Interviewer: What chemical problem does this site on the Sphingomonadales VOC family protein pose?

Designer: It mixes greasy helical side chains with charged groups and exposed backbone. A binder has to cover the former while giving hydrogen-bond partners to any polar atoms it buries. All structures and binding effects here are predictions from computer-built interfaces, not measurements.

Interviewer: The target sequence is: MVKTPDQIAYFVPDIREAAAQHAATFGSGPFYVAEHIRFSSCLYRGQPSDWDHSSSFGQWGDVMIEFMQQNKPGPSSLHDVFPEGSNRYGVHHMAYIIDDAPSHAAELAGKGIETILHGVLTNGIEVIHVDTRARYGHLIELCTRSKALSEVYDFIREQSVGWGGSDPVRTIEL

The starting minibinder, 76 residues long, is: DDADDVDLDDPGDISVFLMKLEAKAQQNADSSSKVKKKLKKLARKLLKRLKRDGAGNPHAPQYEENLERILKVLSQ

Predicted structure:
Amino acid sequence: MVKTPDQIAYFVPDIREAAAQHAATFGSGPFYVAEHIRFSSCLYRGQPSDWDHSSSFGQWGDVMIEFMQQNKPGPSSLHDVFPEGSNRYGVHHMAYIIDDAPSHAAELAGKGIETILHGVLTNGIEVIHVDTRARYGHLIELCTRSKALSEVYDFIREQSVGWGGSDPVRTIEL
Amino acid sequence: DDADDVDLDDPGDISVFLMKLEAKAQQNADSSSKVKKKLKKLARKLLKRLKRDGAGNPHAPQYEENLERILKVLSQ
């Protein structure tokens, strides 16, 4: 895990507007919006959660950018960084693709860095948020390496190759 | 991109195939009937496989819903 992040993720009010603005300003994208990302398992601070969020994903040079919005009120890893009702937005997490994210999260817990979120998407992608706010102001997302995860990252990168800026905000379902 | 190669017991494999197919459908919604016919064939083939052999996947109904939406986009 000693490398640059694979993804930088922002909490924003509107994932489509953020994607369009980032594409226009920095030439990133095209961006793909996934509405209501589905979990087969989602634990927030060790308790089952019906966390309902949407994201947009786009390539920015060598890094993937994610914009996130929460679809319904309530506690979440988003609001742990950006308190609900505060109108504060910004960098939520940096993500790293590693082998066996749960084992790494357990090691970090032994060092006093607690797990906030442990999610497995319906497509099998596993993500864990660990609480690094006291040290860095944002969370770290540990993503377990898998074929599905690699293909999503490769898809987003491949769409950026030779792209001339047309249709910068698109949709997918994960 | 062959619907016959999708592993119905691997939710990641199905999800990735559907993601790519949906992106192609959106990119080709206004394309020639030949391109849309090819994409519709892929969608129908996977849908048929899911209805026949997908009973072991708890998310098969959601994949079928996604495929129906893809077919609708391609039929506009």

The first step is M19Q+N66A+R69F. Is binding impaired?

Designer: The binder's M19 rests against the target's V152, F155 and I172, while its N66 and R69 meet the target's E173, R69 through a salt bridge. Yes, predicted binding is severely impaired, and no reliable pose emerges. Making a greasy contact polar and removing a charge pair could both contribute.

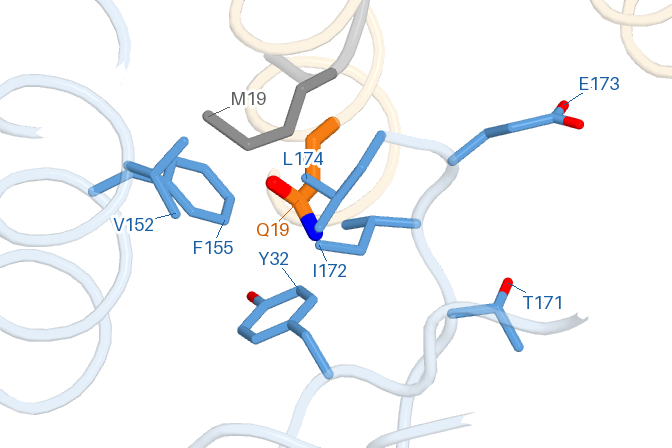
M19Q laid onto the earlier pose near target V152, F155 and I172, with the old side chain gray, the new one orange and target residues blue. Only one of the repeated predictions is pictured each time, with dashes for its possible hydrogen bonds; the text counts only contacts that most of the models share.

Interviewer: If V16F were made, would binding suffer?

Designer: V16, in the binder's first helix, sits against the target's A148 and E151. Yes, predicted binding suffers badly, with no dependable placement. A phenyl ring is probably too bulky where the two helices meet.

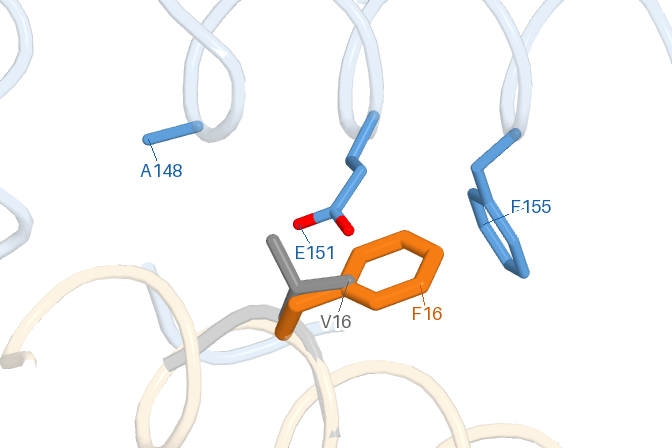
V16F beside target A148, E151 and F155.

Interviewer: Imagine the running best with Q26V+Q27R+N66K. How would its affinity compare?

Designer: Q26 hydrogen-bonds to the target's T171, including its backbone, Q27 bonds to the target's Q159, and N66 touches E173. Predicted affinity is much lower, and the pose is uncertain. Valine cannot make Q26's side-chain bonds, though any of the changes could be responsible.

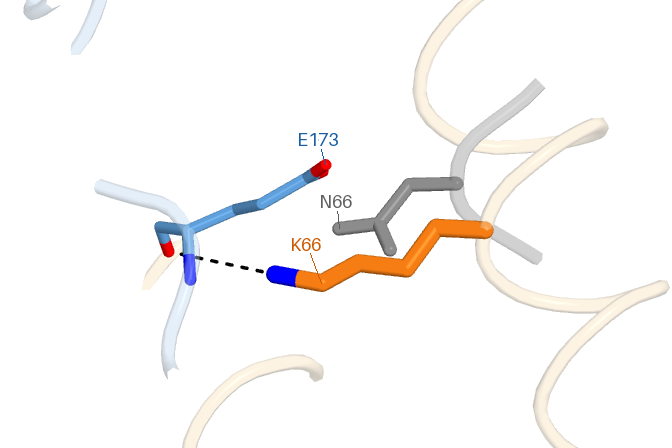
N66K beside target E173.

Interviewer: Gain, loss or no change from V16A+K20Q+H59F?

Designer: V16 covers A148 and E151, K20 forms a salt bridge with E151, and H59, in the third helix, leans on the target's T122. A large predicted loss, without a trustworthy pose. Trimming the valine and neutralizing the lysine may loosen the same patch, so phenylalanine cannot be judged separately.

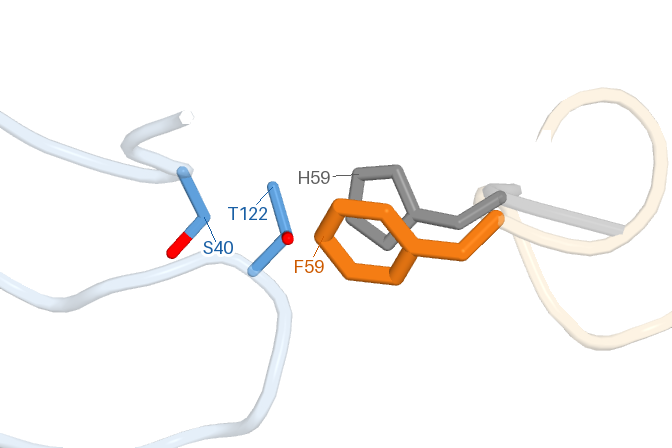
H59F laid onto the earlier pose near target S40 and T122.

Interviewer: Does G12L impair binding?

Designer: G12 makes a backbone-to-backbone hydrogen bond with the target's loop residue N123. Yes, heavily, according to the prediction, which finds no convincing fit. Glycine has no side chain, which probably lets the backbones approach more closely than leucine allows.

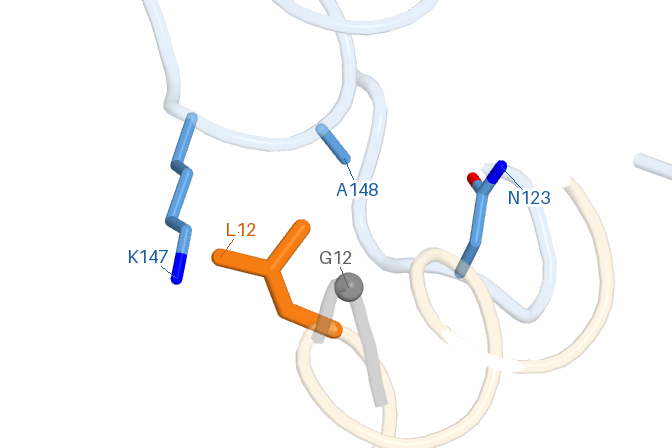
G12L among target N123, K147 and A148.

Interviewer: Would binding suffer with K20Y+E22D+R69F?

Designer: K20 pairs with E151 and R69 with E173. E22 bonds to E173's backbone, close to its like charge. Yes, modelled binding drops sharply, and the placement is unresolved. Both salt bridges become impossible, and aspartate keeps the negative charge with less reach, so several causes are plausible.

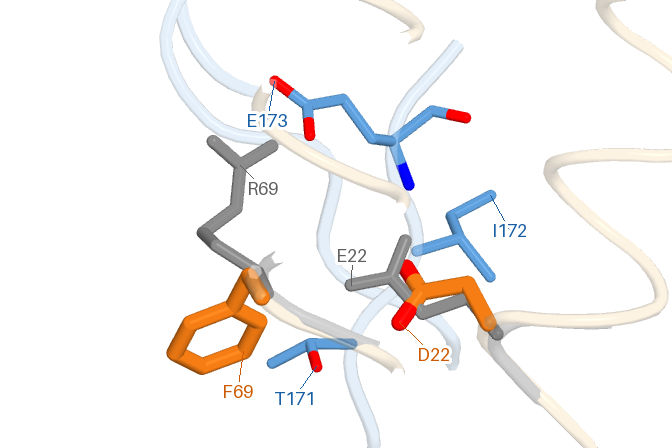
E22D and R69F laid onto the earlier pose near target T171, I172 and E173.

Interviewer: Picture a version differing only by H59Y. How does its affinity compare?

Designer: H59 lies against T122. Predicted affinity is higher, so this becomes the running best. Tyrosine keeps that contact, and the binder's nearby Q62 gains a hydrogen bond to the target's R38. The larger ring may seat the third helix better.

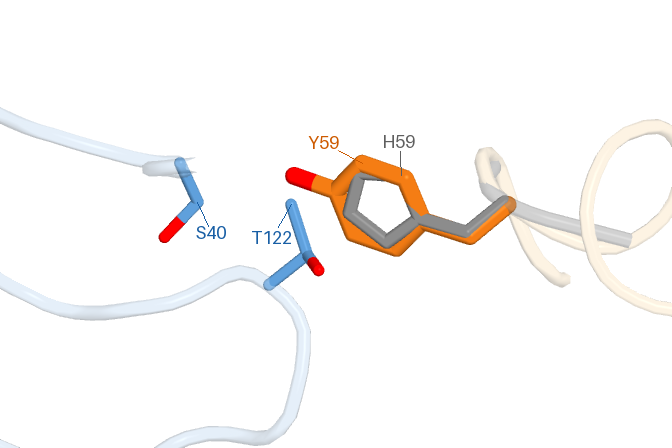
H59Y beside target S40 and T122.

Interviewer: Gain, loss or no change from V16L+Y59N+R69E?

Designer: V16 touches A148 and E151, Y59 touches T122, and R69 pairs with E173. A large computed loss, with no credible pose. Glutamate would put like charges together, while leucine may crowd its neighbors and asparagine gives up the ring.

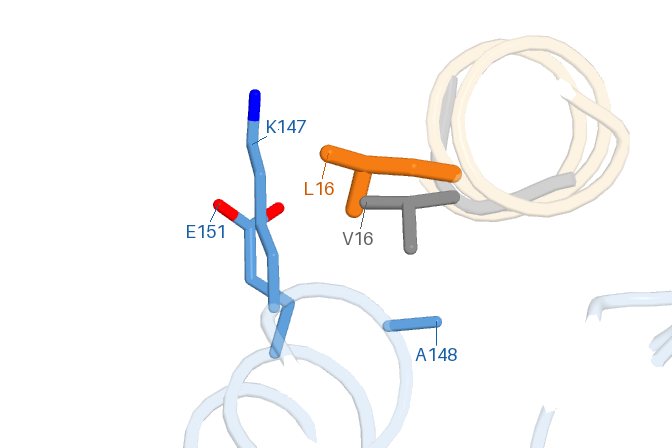
V16L beside target K147, A148 and E151.

Interviewer: Is binding impaired by E22Q+K34A+K37Q?

Designer: E22 bonds to E173's backbone, while K34 and K37, in the second helix, have no lasting target contact. No, predicted binding is enhanced, and all three are carried forward. Q22 keeps the backbone bond and also touches I172. A neutral amide plausibly suits this spot beside an acid. The other two positions still stay clear of the target, but their contribution cannot be separated.

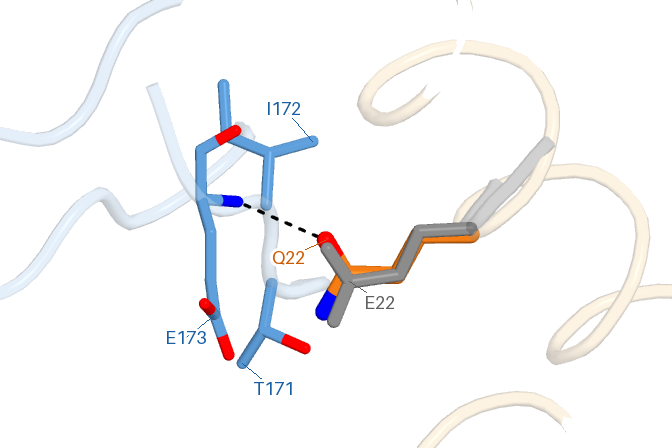
E22Q beside target T171, I172 and E173.

Interviewer: If P11K were made, would binding suffer?

Designer: P11, early in the first helix, rests on N123. Yes, predicted binding suffers greatly. Lysine touches both T122 and N123, so contact alone doesn't explain the result. A long, charged side chain may be costly against this loop.

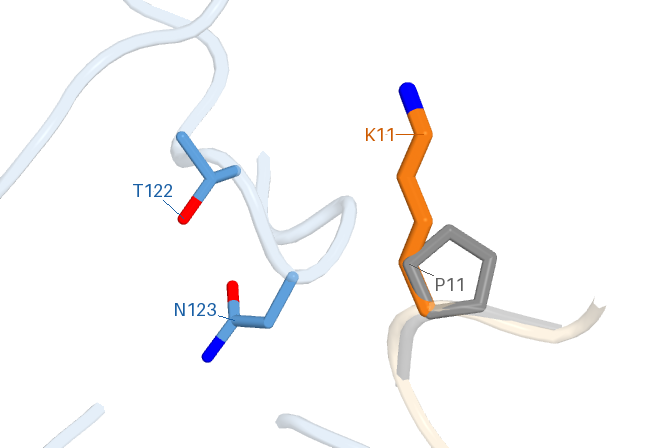
P11K beside target T122 and N123.

Interviewer: Imagine adding S15D+Y59L+R69S to the running best. What happens to affinity?

Designer: S15 nestles against N123 and hydrogen-bonds to it, Y59 meets T122, and R69 pairs with E173. Expected affinity is far lower, with no settled pose. Aspartate may fit poorly in serine's place, but the ring and the salt bridge disappear too.

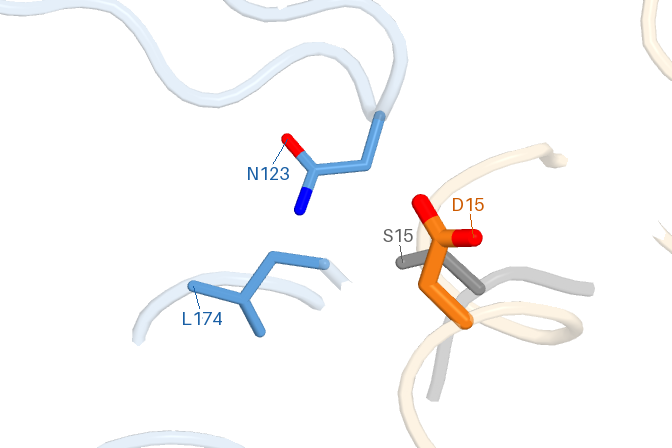
S15D beside target N123 and L174.

Interviewer: Gain, loss or no change from A23M?

Designer: A23 sits against the ring of the target's F155. A large predicted loss, and the binder cannot be placed reliably. Methionine is also hydrophobic, so the likely trouble is size: alanine lets the helix lie close to that ring.

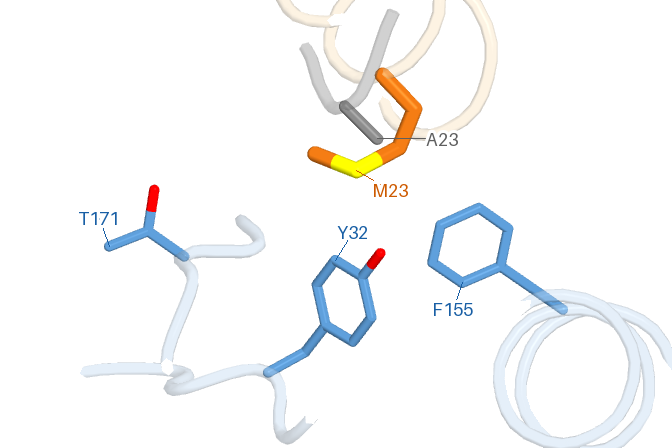
A23M among target Y32, F155 and T171.

Interviewer: Does P11N+N66T+R69K impair binding?

Designer: P11 touches N123, N66 touches E173, and R69 forms its salt bridge there. No, modelled binding improves, and this is the new running best. N11 only grazes T122 and N123, T66 adds a hydrogen bond to E173, and K69 preserves the salt bridge. A hydroxyl and a positive charge should suit that carboxylate, though no one change can take the credit.

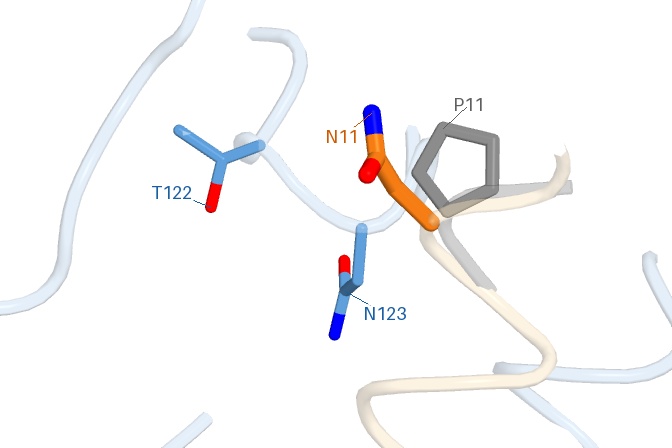
P11N beside target T122 and N123.

Interviewer: Would binding suffer with L42Q?

Designer: L42, in the second helix, makes no consistent contact with the target. No, binding is predicted to improve, and the change is kept. Glutamine makes none either, yet the binder's K20 now touches F155 and its Q27 bonds to the target's Y32. The first helix may shift subtly, but the contacts don't reveal why.

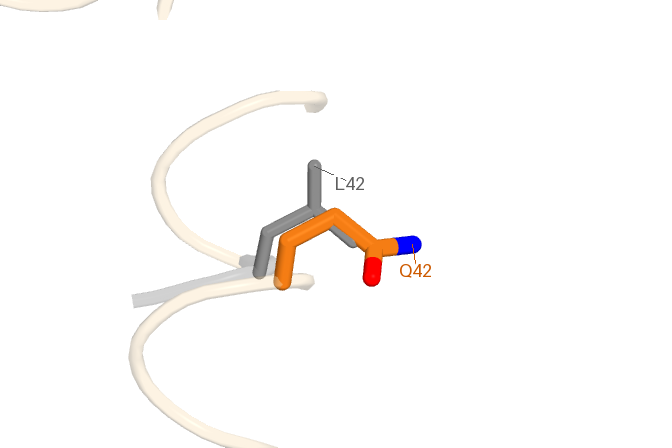
L42Q, with no target residue close enough to be drawn.

Interviewer: Suppose the only difference is S32P+Q62M+L67A. How does affinity compare?

Designer: Q62 lies against R38 and hydrogen-bonds to it. The binder's S32, in a loop, and L67, in the third helix, have no regular target contact. Predicted affinity is much lower, with no dependable pose. Methionine cannot replace the amide's bonding, and the other changes might disturb the binder's fold.

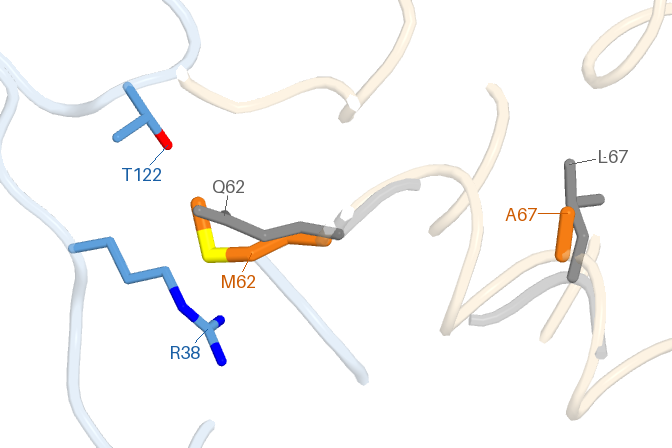
Q62M and L67A, with target R38 and T122.

Interviewer: Gain, loss or no change from D4S+S31G+Q62M?

Designer: The binder's D4 and S31 are loop residues without steady target partners, and Q62 holds R38. A large computed loss, with the placement unclear. Q62M is common to this step and the previous one, which casts suspicion on losing the R38 bond without isolating it.

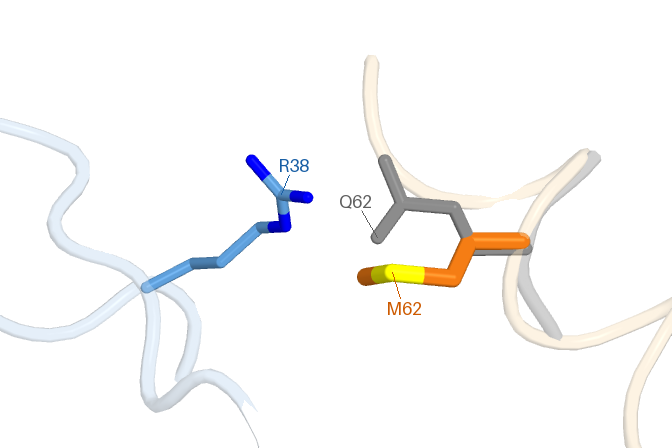
Q62M beside target R38.

Interviewer: Is binding impaired by S15H+K20Y+Y59S?

Designer: S15 bonds to N123, K20 pairs with E151 and touches F155, and Y59 covers T122. Yes, predicted binding is strongly impaired, and no firm pose appears. Histidine may crowd the loop, tyrosine cannot form the salt bridge, and serine offers T122 little surface.

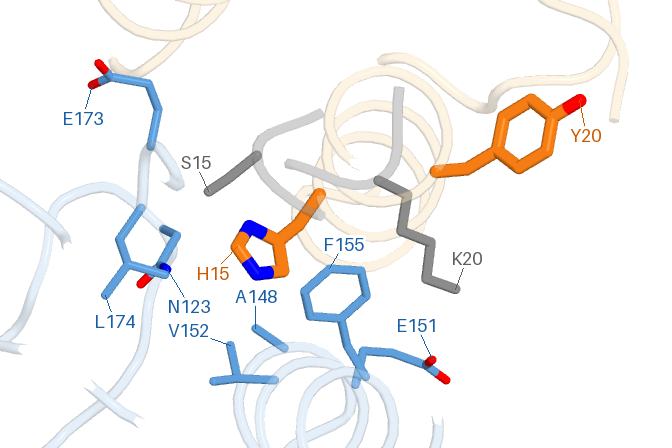
S15H and K20Y near target N123, E151 and F155.

Interviewer: If V16A+Q22M+Q62A were made, would binding suffer?

Designer: V16 meets A148 and E151, Q22 touches I172 and bonds to E173's backbone, and Q62 holds R38. Yes, predicted binding suffers greatly. The modelled binder moves elsewhere on the target, with A16 against P102, M22 against L43 and P48, and A62 against G46 and Q47. Losing packing and hydrogen bonds together probably undermines the original pose.

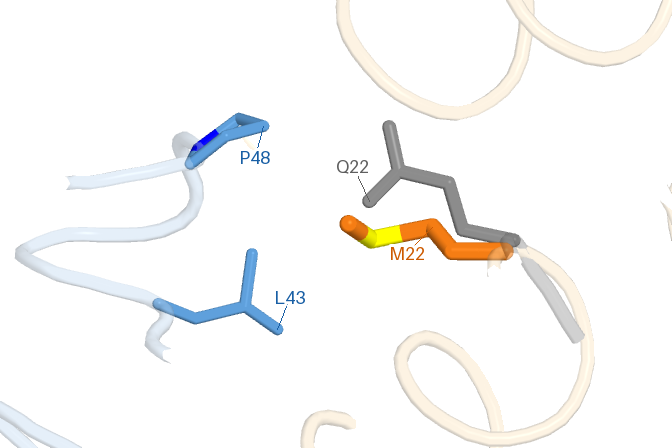
Q22M near target L43 and P48, with the old binder laid onto the new pose.

Interviewer: Which design comes out best overall?

Designer: The one carrying P11N+E22Q+K34A+K37Q+L42Q+H59Y+N66T+R69K. It is predicted to bind far better than the start, and its interface is modelled with confidence.

Its sequence is: DDADDVDLDDNGDISVFLMKLQAKAQQNADSSSAVKQKLKKQARKLLKRLKRDGAGNPYAPQYEETLEKILKVLSQ

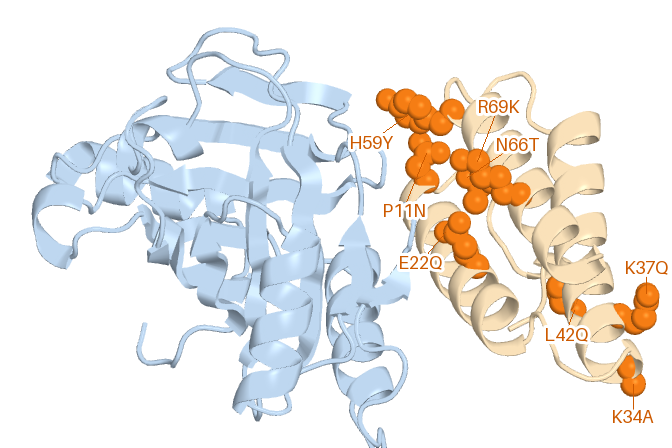
The final complex, with the target pale blue, the binder pale orange and side chains that differ from the start as orange spheres.

Interviewer: So what does this target want from a binder?

Designer: The predictions favor a closely fitting first helix, with glycine at 12 against the target's N123, valine at 16 against A148 and E151, and alanine at 23 against F155. Enlarging any of these alone is heavily penalized, as is lysine at 11. The binder's M19 covers the hydrophobic V152, F155, I172 and L174.

Around that center, the best model uses matched polar groups: S15 for N123, K20 for E151, Q22 and Q26 for the backbones of E173 and T171, and Q27 for Y32 and Q159. On the third helix, it has tyrosine at 59 against T122, glutamine at 62 for R38, and a hydroxyl at 66 and a positive charge at 69 for E173. Apart from tyrosine, these preferences and that for M19 rest on combined changes, so they are less certain. Overall, the predictions favor avoiding bulk at the tight positions, acids near E173, and swaps that leave the target's charged groups without partners.